Client: The target is the ribonuclease P protein component from a Clostridiales bacterium, possibly one domain of it: MKKENRLRKRKQFNWLFKNGHAIHSKGLVLIYIQNKTKNFKVGFSVTKKIGHAVVRNKVKRQLKAIVQKYTDQIINNCTMIFVAKPEILNETFEEMTVEVFGLLNKAKLLKSND
The starting binder is a nanobody of 123 residues: QVQLVESGGGLVQAGGSLRLSCAASGASDDIDVMTWFRQAPGKEREFVAAVVDFFDYTTYLPSVKGRFTISRDNAKNTVYLQMSSLKPEDTAVYYCGGEEYFDDPYGGVRTYWGQGTQVTVSS
Where does the nanobody sit, and how firm is the evidence?

Consultant: Both the structures and the binding outcomes discussed here are computed, not measured. Numbering runs sequentially along each chain. The target site is a helix carrying R10, K11, Q12, N14, W15, L16, K18 and N19, flanked by strand residues such as I33 and the loop residues N35 and K36. It is rich in positive charge, with W15 as a broad aromatic surface. In the binder, V52, F54, F55 and Y57 of CDR2 and Y101 of CDR3 all lie against W15. D32 in CDR1 forms a salt bridge with K11, and the D103 side chain in CDR3 hydrogen-bonds to K11's backbone.

Client: Trial 1 changes CDR1, CDR2 and CDR3 together. Is the D32->G + V52->L + F102->L + V109->I variant predicted to strengthen or weaken binding to the target?

Consultant: Predicted to weaken it, by a large margin, so the parent sequence stays. D32 had its salt bridge with K11, V52 its contact with W15, and F102 a backbone hydrogen bond to N14; V109 only grazed K18. The model finds no reliable placement for the variant. One likely factor is that glycine has no side chain to pair with K11, but four mutations came at once.

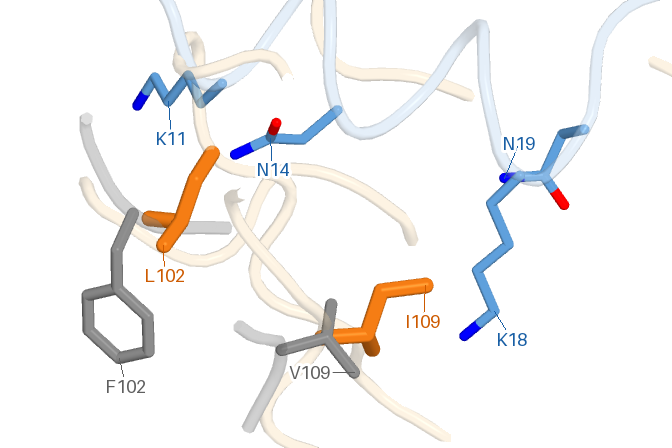
Close-up of V109->I and F102->L with target residues K11, N14, K18 and N19; old side chains are gray, new ones orange and target residues blue. Dashes in these pictures mark polar contacts in a single prediction; only those that persist from model to model count as bonds in the text.

Client: Trial 2 pairs a CDR2 mutation with one in CDR3. Does T58->E + F102->K weaken binding?

Consultant: No, it is predicted to strengthen it, and both mutations enter the parent sequence. T58 had no steady contact, whereas E58 forms a salt bridge with the target's K36. At 102 the backbone hydrogen bond to N14 survives the swap. Y101 and D103 lose packing against K11. The new pairing of opposite charges probably helps, though the two mutations were not separated.

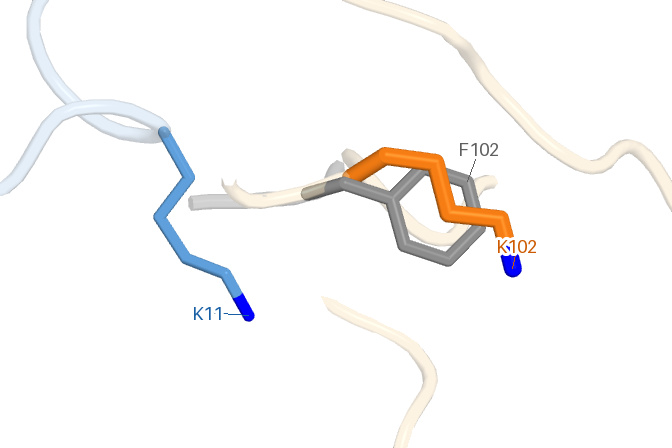
Close-up of F102->K with target residue K11.

Client: In trial 3, would swapping the parent sequence for the V52->K + E99->K variant improve our hit against the target?

Consultant: No, a large predicted setback; the parent sequence stays. V52 sits against W15 from CDR2, while E99 in CDR3 has no steady contact. With both lysines the modelled complex has no dependable arrangement. Lysine is bulkier than valine and charged, which may suit the spot beside W15 poorly, but E99->K could share the blame.

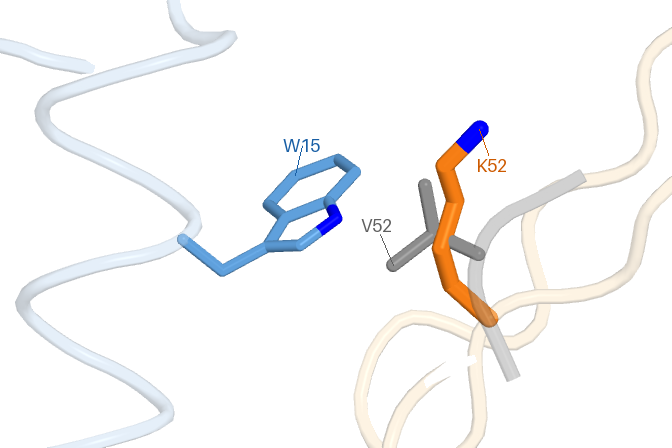
Close-up of V52->K with target residue W15.

Client: Trial 4 touches two residues that face W15. Is the F55->L + Y101->I variant predicted to strengthen or weaken binding to the target?

Consultant: Predicted to weaken it, so neither mutation is kept. L55 still packs on Q12, W15, L16 and I33 and keeps its backbone hydrogen bond to N35, losing only L7 and T79. Y101 had packed on N14 and W15 and hydrogen-bonded to N19; I101 merely grazes K11. New backbone bonds from F54 to Q12 and D56 to K36 don't make up for this, while K102's bond to N14 and D103's to K11 disappear. The lost aromatic ring at 101 is a plausible cause.

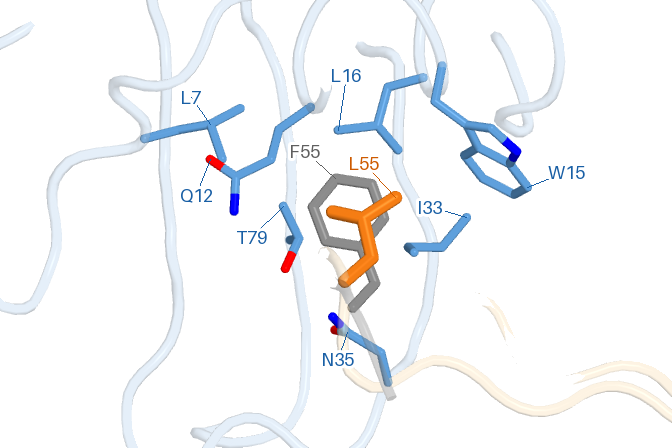
Close-up of F55->L with target residues L7, Q12, W15, L16, I33, N35 and T79.

Client: Trial 5 stays within CDR2. Does V52->Y + Y57->F weaken binding?

Consultant: Yes, it is predicted to, and severely; the parent sequence stands. V52 packs on W15, and Y57 spans W15, I33, Q34 and N35. The variant yields no trustworthy pose. Phenylalanine keeps the ring at 57 and loses only the hydroxyl, so the much larger tyrosine at 52 may be the greater problem, but this pair can't prove it.

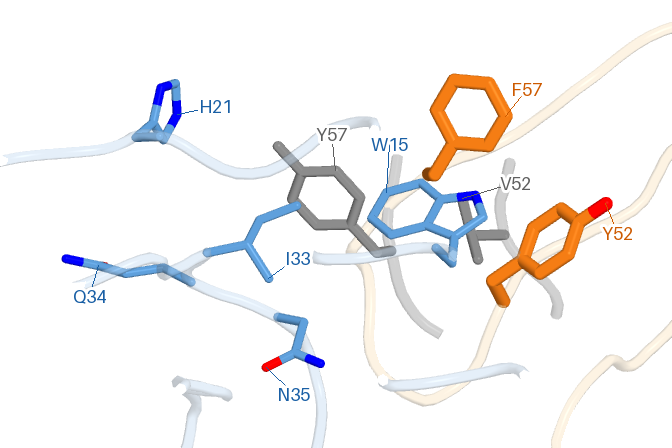
Close-up of Y57->F and V52->Y with target residues W15, H21, I33, Q34 and N35.

Client: Trial 6 puts glutamine at the same two positions. Would swapping the parent sequence for the V52->Q + Y57->Q variant improve our hit against the target?

Consultant: No, a large setback by prediction, and nothing is carried forward. The contacts at stake are again V52 on W15 and Y57 on W15, I33, Q34 and N35, and the model can no longer place the binder with confidence. Glutamine is polar and has no ring, probably a poor replacement against W15 and I33.

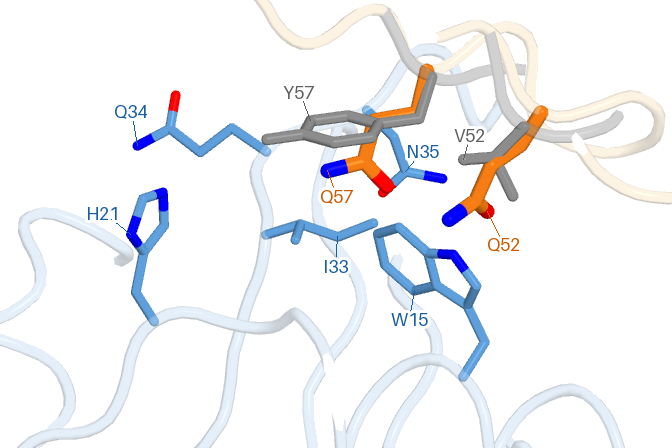
Close-up of Y57->Q and V52->Q, laid onto the parent's pose, with target residues W15, H21, I33, Q34 and N35.

Client: Trial 7 spreads over all three loops. Is the D32->S + F54->V + E58->Y + Y101->L variant predicted to strengthen or weaken binding to the target?

Consultant: Predicted to weaken it greatly; the parent sequence is unchanged. Before, D32 and E58 held salt bridges with K11 and K36, F54 packed on K11, Q12 and W15, and Y101 reached N14, W15 and N19. Afterwards the predicted interface is unresolved. Two negative charges and two aromatic rings leave the site together, a likely handicap that can't be divided among the four.

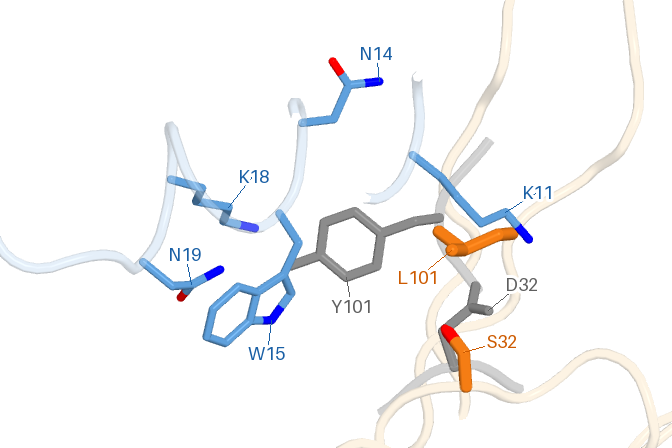
Close-up of Y101->L and D32->S, laid onto the parent's pose, with target residues K11, N14, W15, K18 and N19.

Client: Trial 8 has tyrosine at 52 again, with a new partner in CDR3. Does V52->Y + E99->N weaken binding?

Consultant: Yes, strongly, according to the predictions, so the parent sequence remains. V52 packs on W15 and E99 has no steady contact; the variant gives no credible docking. V52->Y has now failed with two different partners, which hints that its bulk is unwelcome beside W15.

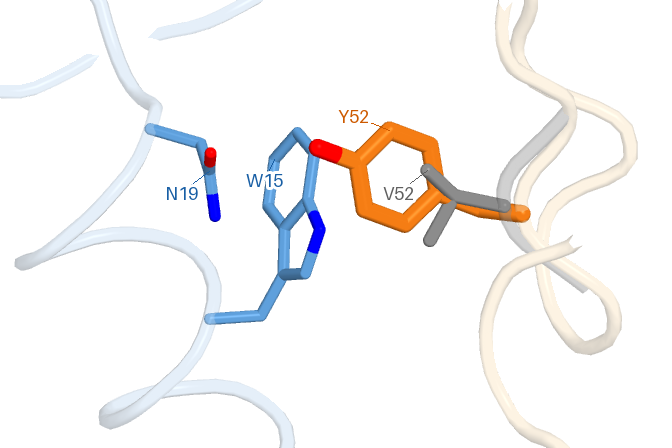
Close-up of V52->Y, laid onto the parent's pose, with target residues W15 and N19.

Client: Trial 9 alters three CDR2 contacts and one CDR3 glycine. Would swapping the parent sequence for the F54->L + F55->Y + Y57->S + G107->T variant improve our hit against the target?

Consultant: No, a large predicted setback, and all four are dropped. F54, F55 and Y57 together cover W15 and its neighbors, from Q12 to I33 and N35, while G107 only skims N14. The model loses its grip on the complex. Serine at 57 is small and has no ring, so lost contact area is a reasonable suspicion, though not an isolated cause.

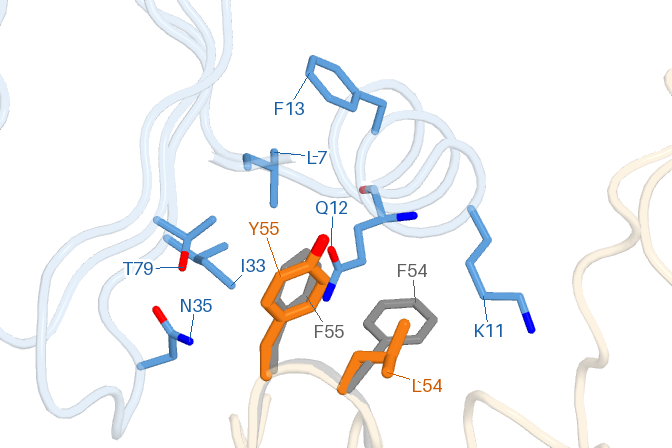
Close-up of F55->Y and F54->L, laid onto the parent's pose, with target residues L7, K11, Q12, F13, I33, N35 and T79.

Client: Trial 10 pairs leucine at 55 with tryptophan at 101. Is the F55->L + Y101->W variant predicted to strengthen or weaken binding to the target?

Consultant: Predicted to strengthen it, and both mutations join the parent sequence. L55 has the same contacts as in trial 4, but W101 packs on K11, N14 and W15 where isoleucine had little hold. With L55 common to both trials, tryptophan is clearly favored over isoleucine at 101, probably for its large aromatic surface. Whether L55 itself helps is untested. F54 and D56 gain backbone bonds to Q12 and K36, E58 now also packs on K36, and K102's bond to N14 is lost.

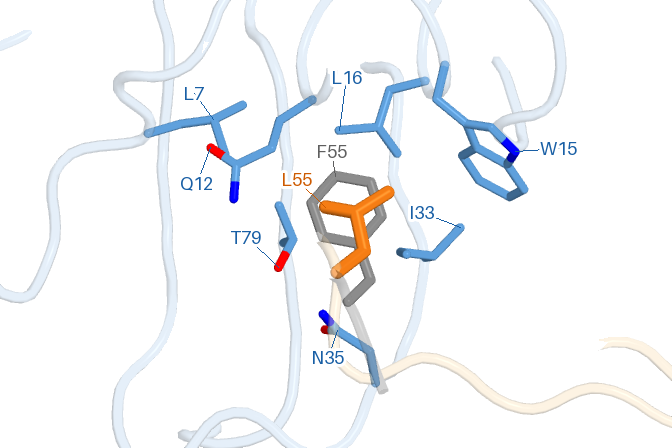
Close-up of F55->L with target residues L7, Q12, W15, L16, I33, N35 and T79.

Client: Trial 11 moves away from the contacts. Does S28->T + G108->E weaken binding?

Consultant: Yes, by a wide predicted margin; the parent sequence stays. Neither S28 in CDR1 nor G108 in CDR3 steadily touches the target, yet the variant's pose is unreliable. The contacts offer no explanation.

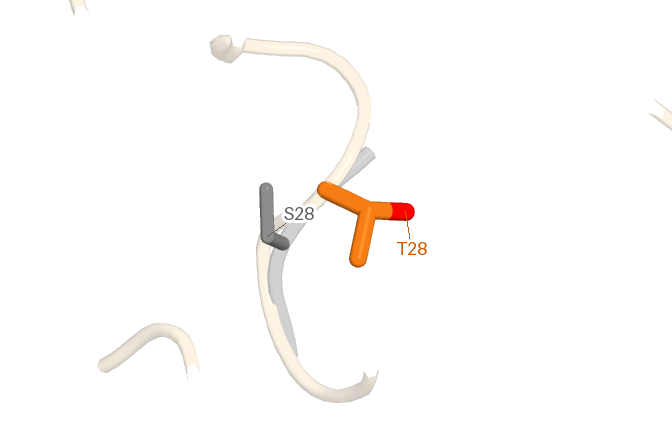
Close-up of S28->T, laid onto the parent's pose, with no target residue close enough to be drawn.

Client: In trial 12, would swapping the parent sequence for the S28->T + R110->T variant improve our hit against the target?

Consultant: No, it's a large setback in the predictions, and neither mutation is kept. R110, in CDR3, also lacks a steady target contact. The modelled binding mode becomes uncertain again, for no reason visible at the interface.

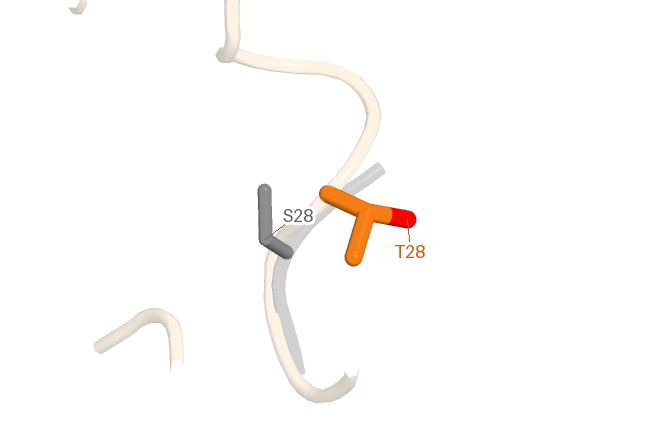
Close-up of S28->T, laid onto the parent's pose, with no target residue close enough to be drawn.

Client: Trial 13 combines the two CDR3 mutations. Is the G108->E + R110->T variant predicted to strengthen or weaken binding to the target?

Consultant: Predicted to weaken it substantially, leaving the parent sequence in place. Both residues sit off the interface, and the model cannot commit to a pose. Any effect would have to be indirect, and the contacts don't show one.

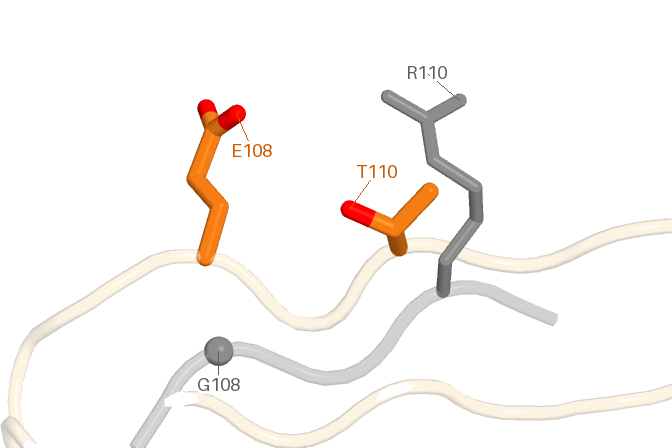
Close-up of G108->E and R110->T, with no target residue close enough to be drawn.

Client: Trial 14 returns to direct contacts. Does Y57->V + D103->Y weaken binding?

Consultant: Yes, heavily, by prediction; the parent sequence holds. Y57 covers W15, I33, Q34 and N35, and D103's side chain hydrogen-bonds to the backbone of R10 and K11. No confident complex emerges from the variant. Losing the acid's negative charge in such a basic area may matter, as may losing the ring at 57.

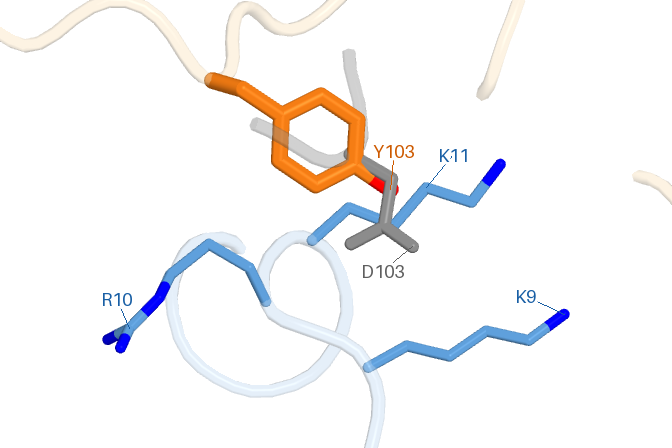
Close-up of D103->Y, laid onto the parent's pose, with target residues K9, R10 and K11.

Client: In trial 15, would swapping the parent sequence for the L55->I + D103->V variant improve our hit against the target?

Consultant: No, a large predicted setback, so L55 and D103 remain. L55 packs on Q12, W15, L16 and I33, and D103 holds R10 and K11. The variant's placement can't be trusted. Valine has neither charge nor a hydrogen-bonding side chain, which makes D103->V a reasonable suspect.

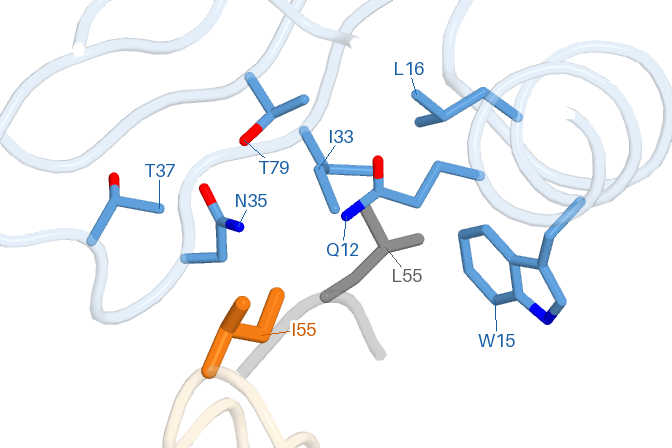
Close-up of L55->I, laid onto the parent's pose, with target residues Q12, W15, L16, I33, N35, T37 and T79.

Client: Trial 16 tries isoleucine at 52 and arginine at 57. Is the V52->I + Y57->R variant predicted to strengthen or weaken binding to the target?

Consultant: Predicted to weaken it, again by a large margin; the parent sequence is retained. The packing of V52 on W15 and of Y57 on W15, I33, Q34 and N35 gives way to an ill-defined pose. Arginine swaps an aromatic ring for a positive charge, probably a poor trade here, but V52->I is not cleared.

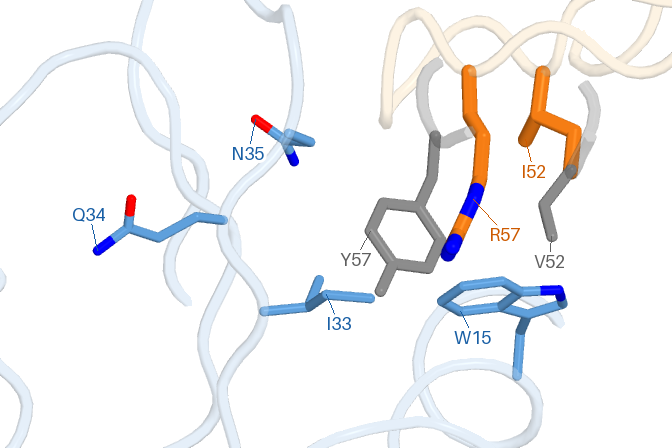
Close-up of Y57->R and V52->I with target residues W15, I33, Q34 and N35.

Client: Trial 17 has isoleucine at 55 again, now with leucine at 103. Does L55->I + D103->L weaken binding?

Consultant: Yes, it is predicted to, and by a lot, so neither is adopted. This time the contacts can be read. I55 loses only L16. L103 still packs on K11 and has a backbone hydrogen bond to R10, but the side-chain bonds of D103 are gone. D32 gains packing on K11, and Y57 loses Q34. The missing acid at 103 is the likelier cause, without being isolated.

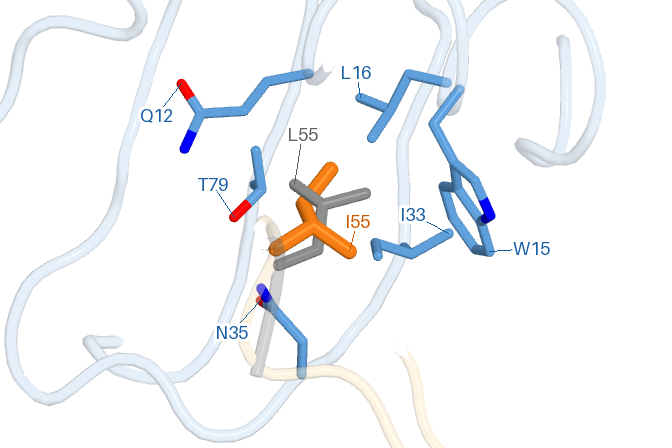
Close-up of L55->I with target residues Q12, W15, L16, I33, N35 and T79.

Client: Trial 18 changes CDR1 and CDR3 at four positions. Would swapping the parent sequence for the S28->T + D30->I + E100->D + G108->E variant improve our hit against the target?

Consultant: Yes, a predicted improvement, and all four mutations are carried forward. None of the four residues touches the target steadily before or after. Instead, W101 adds packing on K18, and D104 gains a backbone hydrogen bond to N14. S28->T + G108->E did badly in trial 11, so adding D30->I and E100->D reverses the prediction; the contacts don't show how.

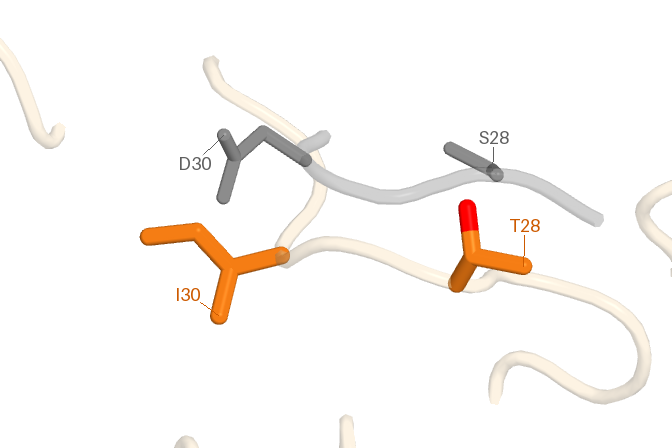
Close-up of S28->T and D30->I, with no target residue close enough to be drawn.

Client: Which design is best overall?

Consultant: The trial 18 variant. It is predicted to bind far better than the starting design, with a confident modelled interface, and it combines T58->E, F102->K, F55->L, Y101->W, S28->T, D30->I, E100->D and G108->E: QVQLVESGGGLVQAGGSLRLSCAASGATDIIDVMTWFRQAPGKEREFVAAVVDFLDYETYLPSVKGRFTISRDNAKNTVYLQMSSLKPEDTAVYYCGGEDWKDDPYGEVRTYWGQGTQVTVSS

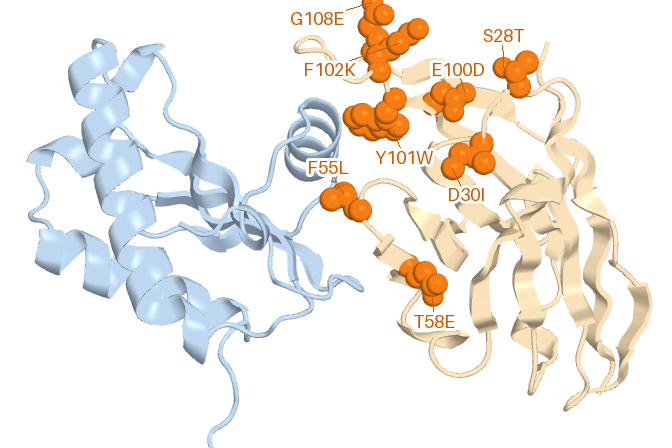
The whole final complex, with the target in pale blue, the binder in pale orange and the side chains that differ from the start as orange spheres.

Client: So what does this target want from a binder?

Consultant: The predictions favor a hydrophobic, partly aromatic surface around W15, edged with negative charge.

At 52, keep valine: leucine, isoleucine, tyrosine, lysine and glutamine all fail, perhaps because each is larger, though each came with other mutations. At 57, keep tyrosine; phenylalanine, glutamine, serine, valine and arginine all fail in combinations. At 101, use a large aromatic: tryptophan beats isoleucine with L55 held constant. Position 55 accepts leucine alongside W101, while F54 is best left alone, since its replacements failed only within larger groups.

For charge, keep aspartate at 32 to pair with K11 and at 103 to hold the backbone of R10 and K11; no replacement at either succeeds, though none was tested alone. Glutamate at 58 suits K36, with the caveat that it arrived with F102->K.

Avoid polar or positively charged side chains against W15, and don't assume that residues off the interface are free to change. Mutations at 28, 108 and 110 fail in pairs, yet those at 28 and 108 are accepted alongside D30->I and E100->D. Such positions are best judged in combination.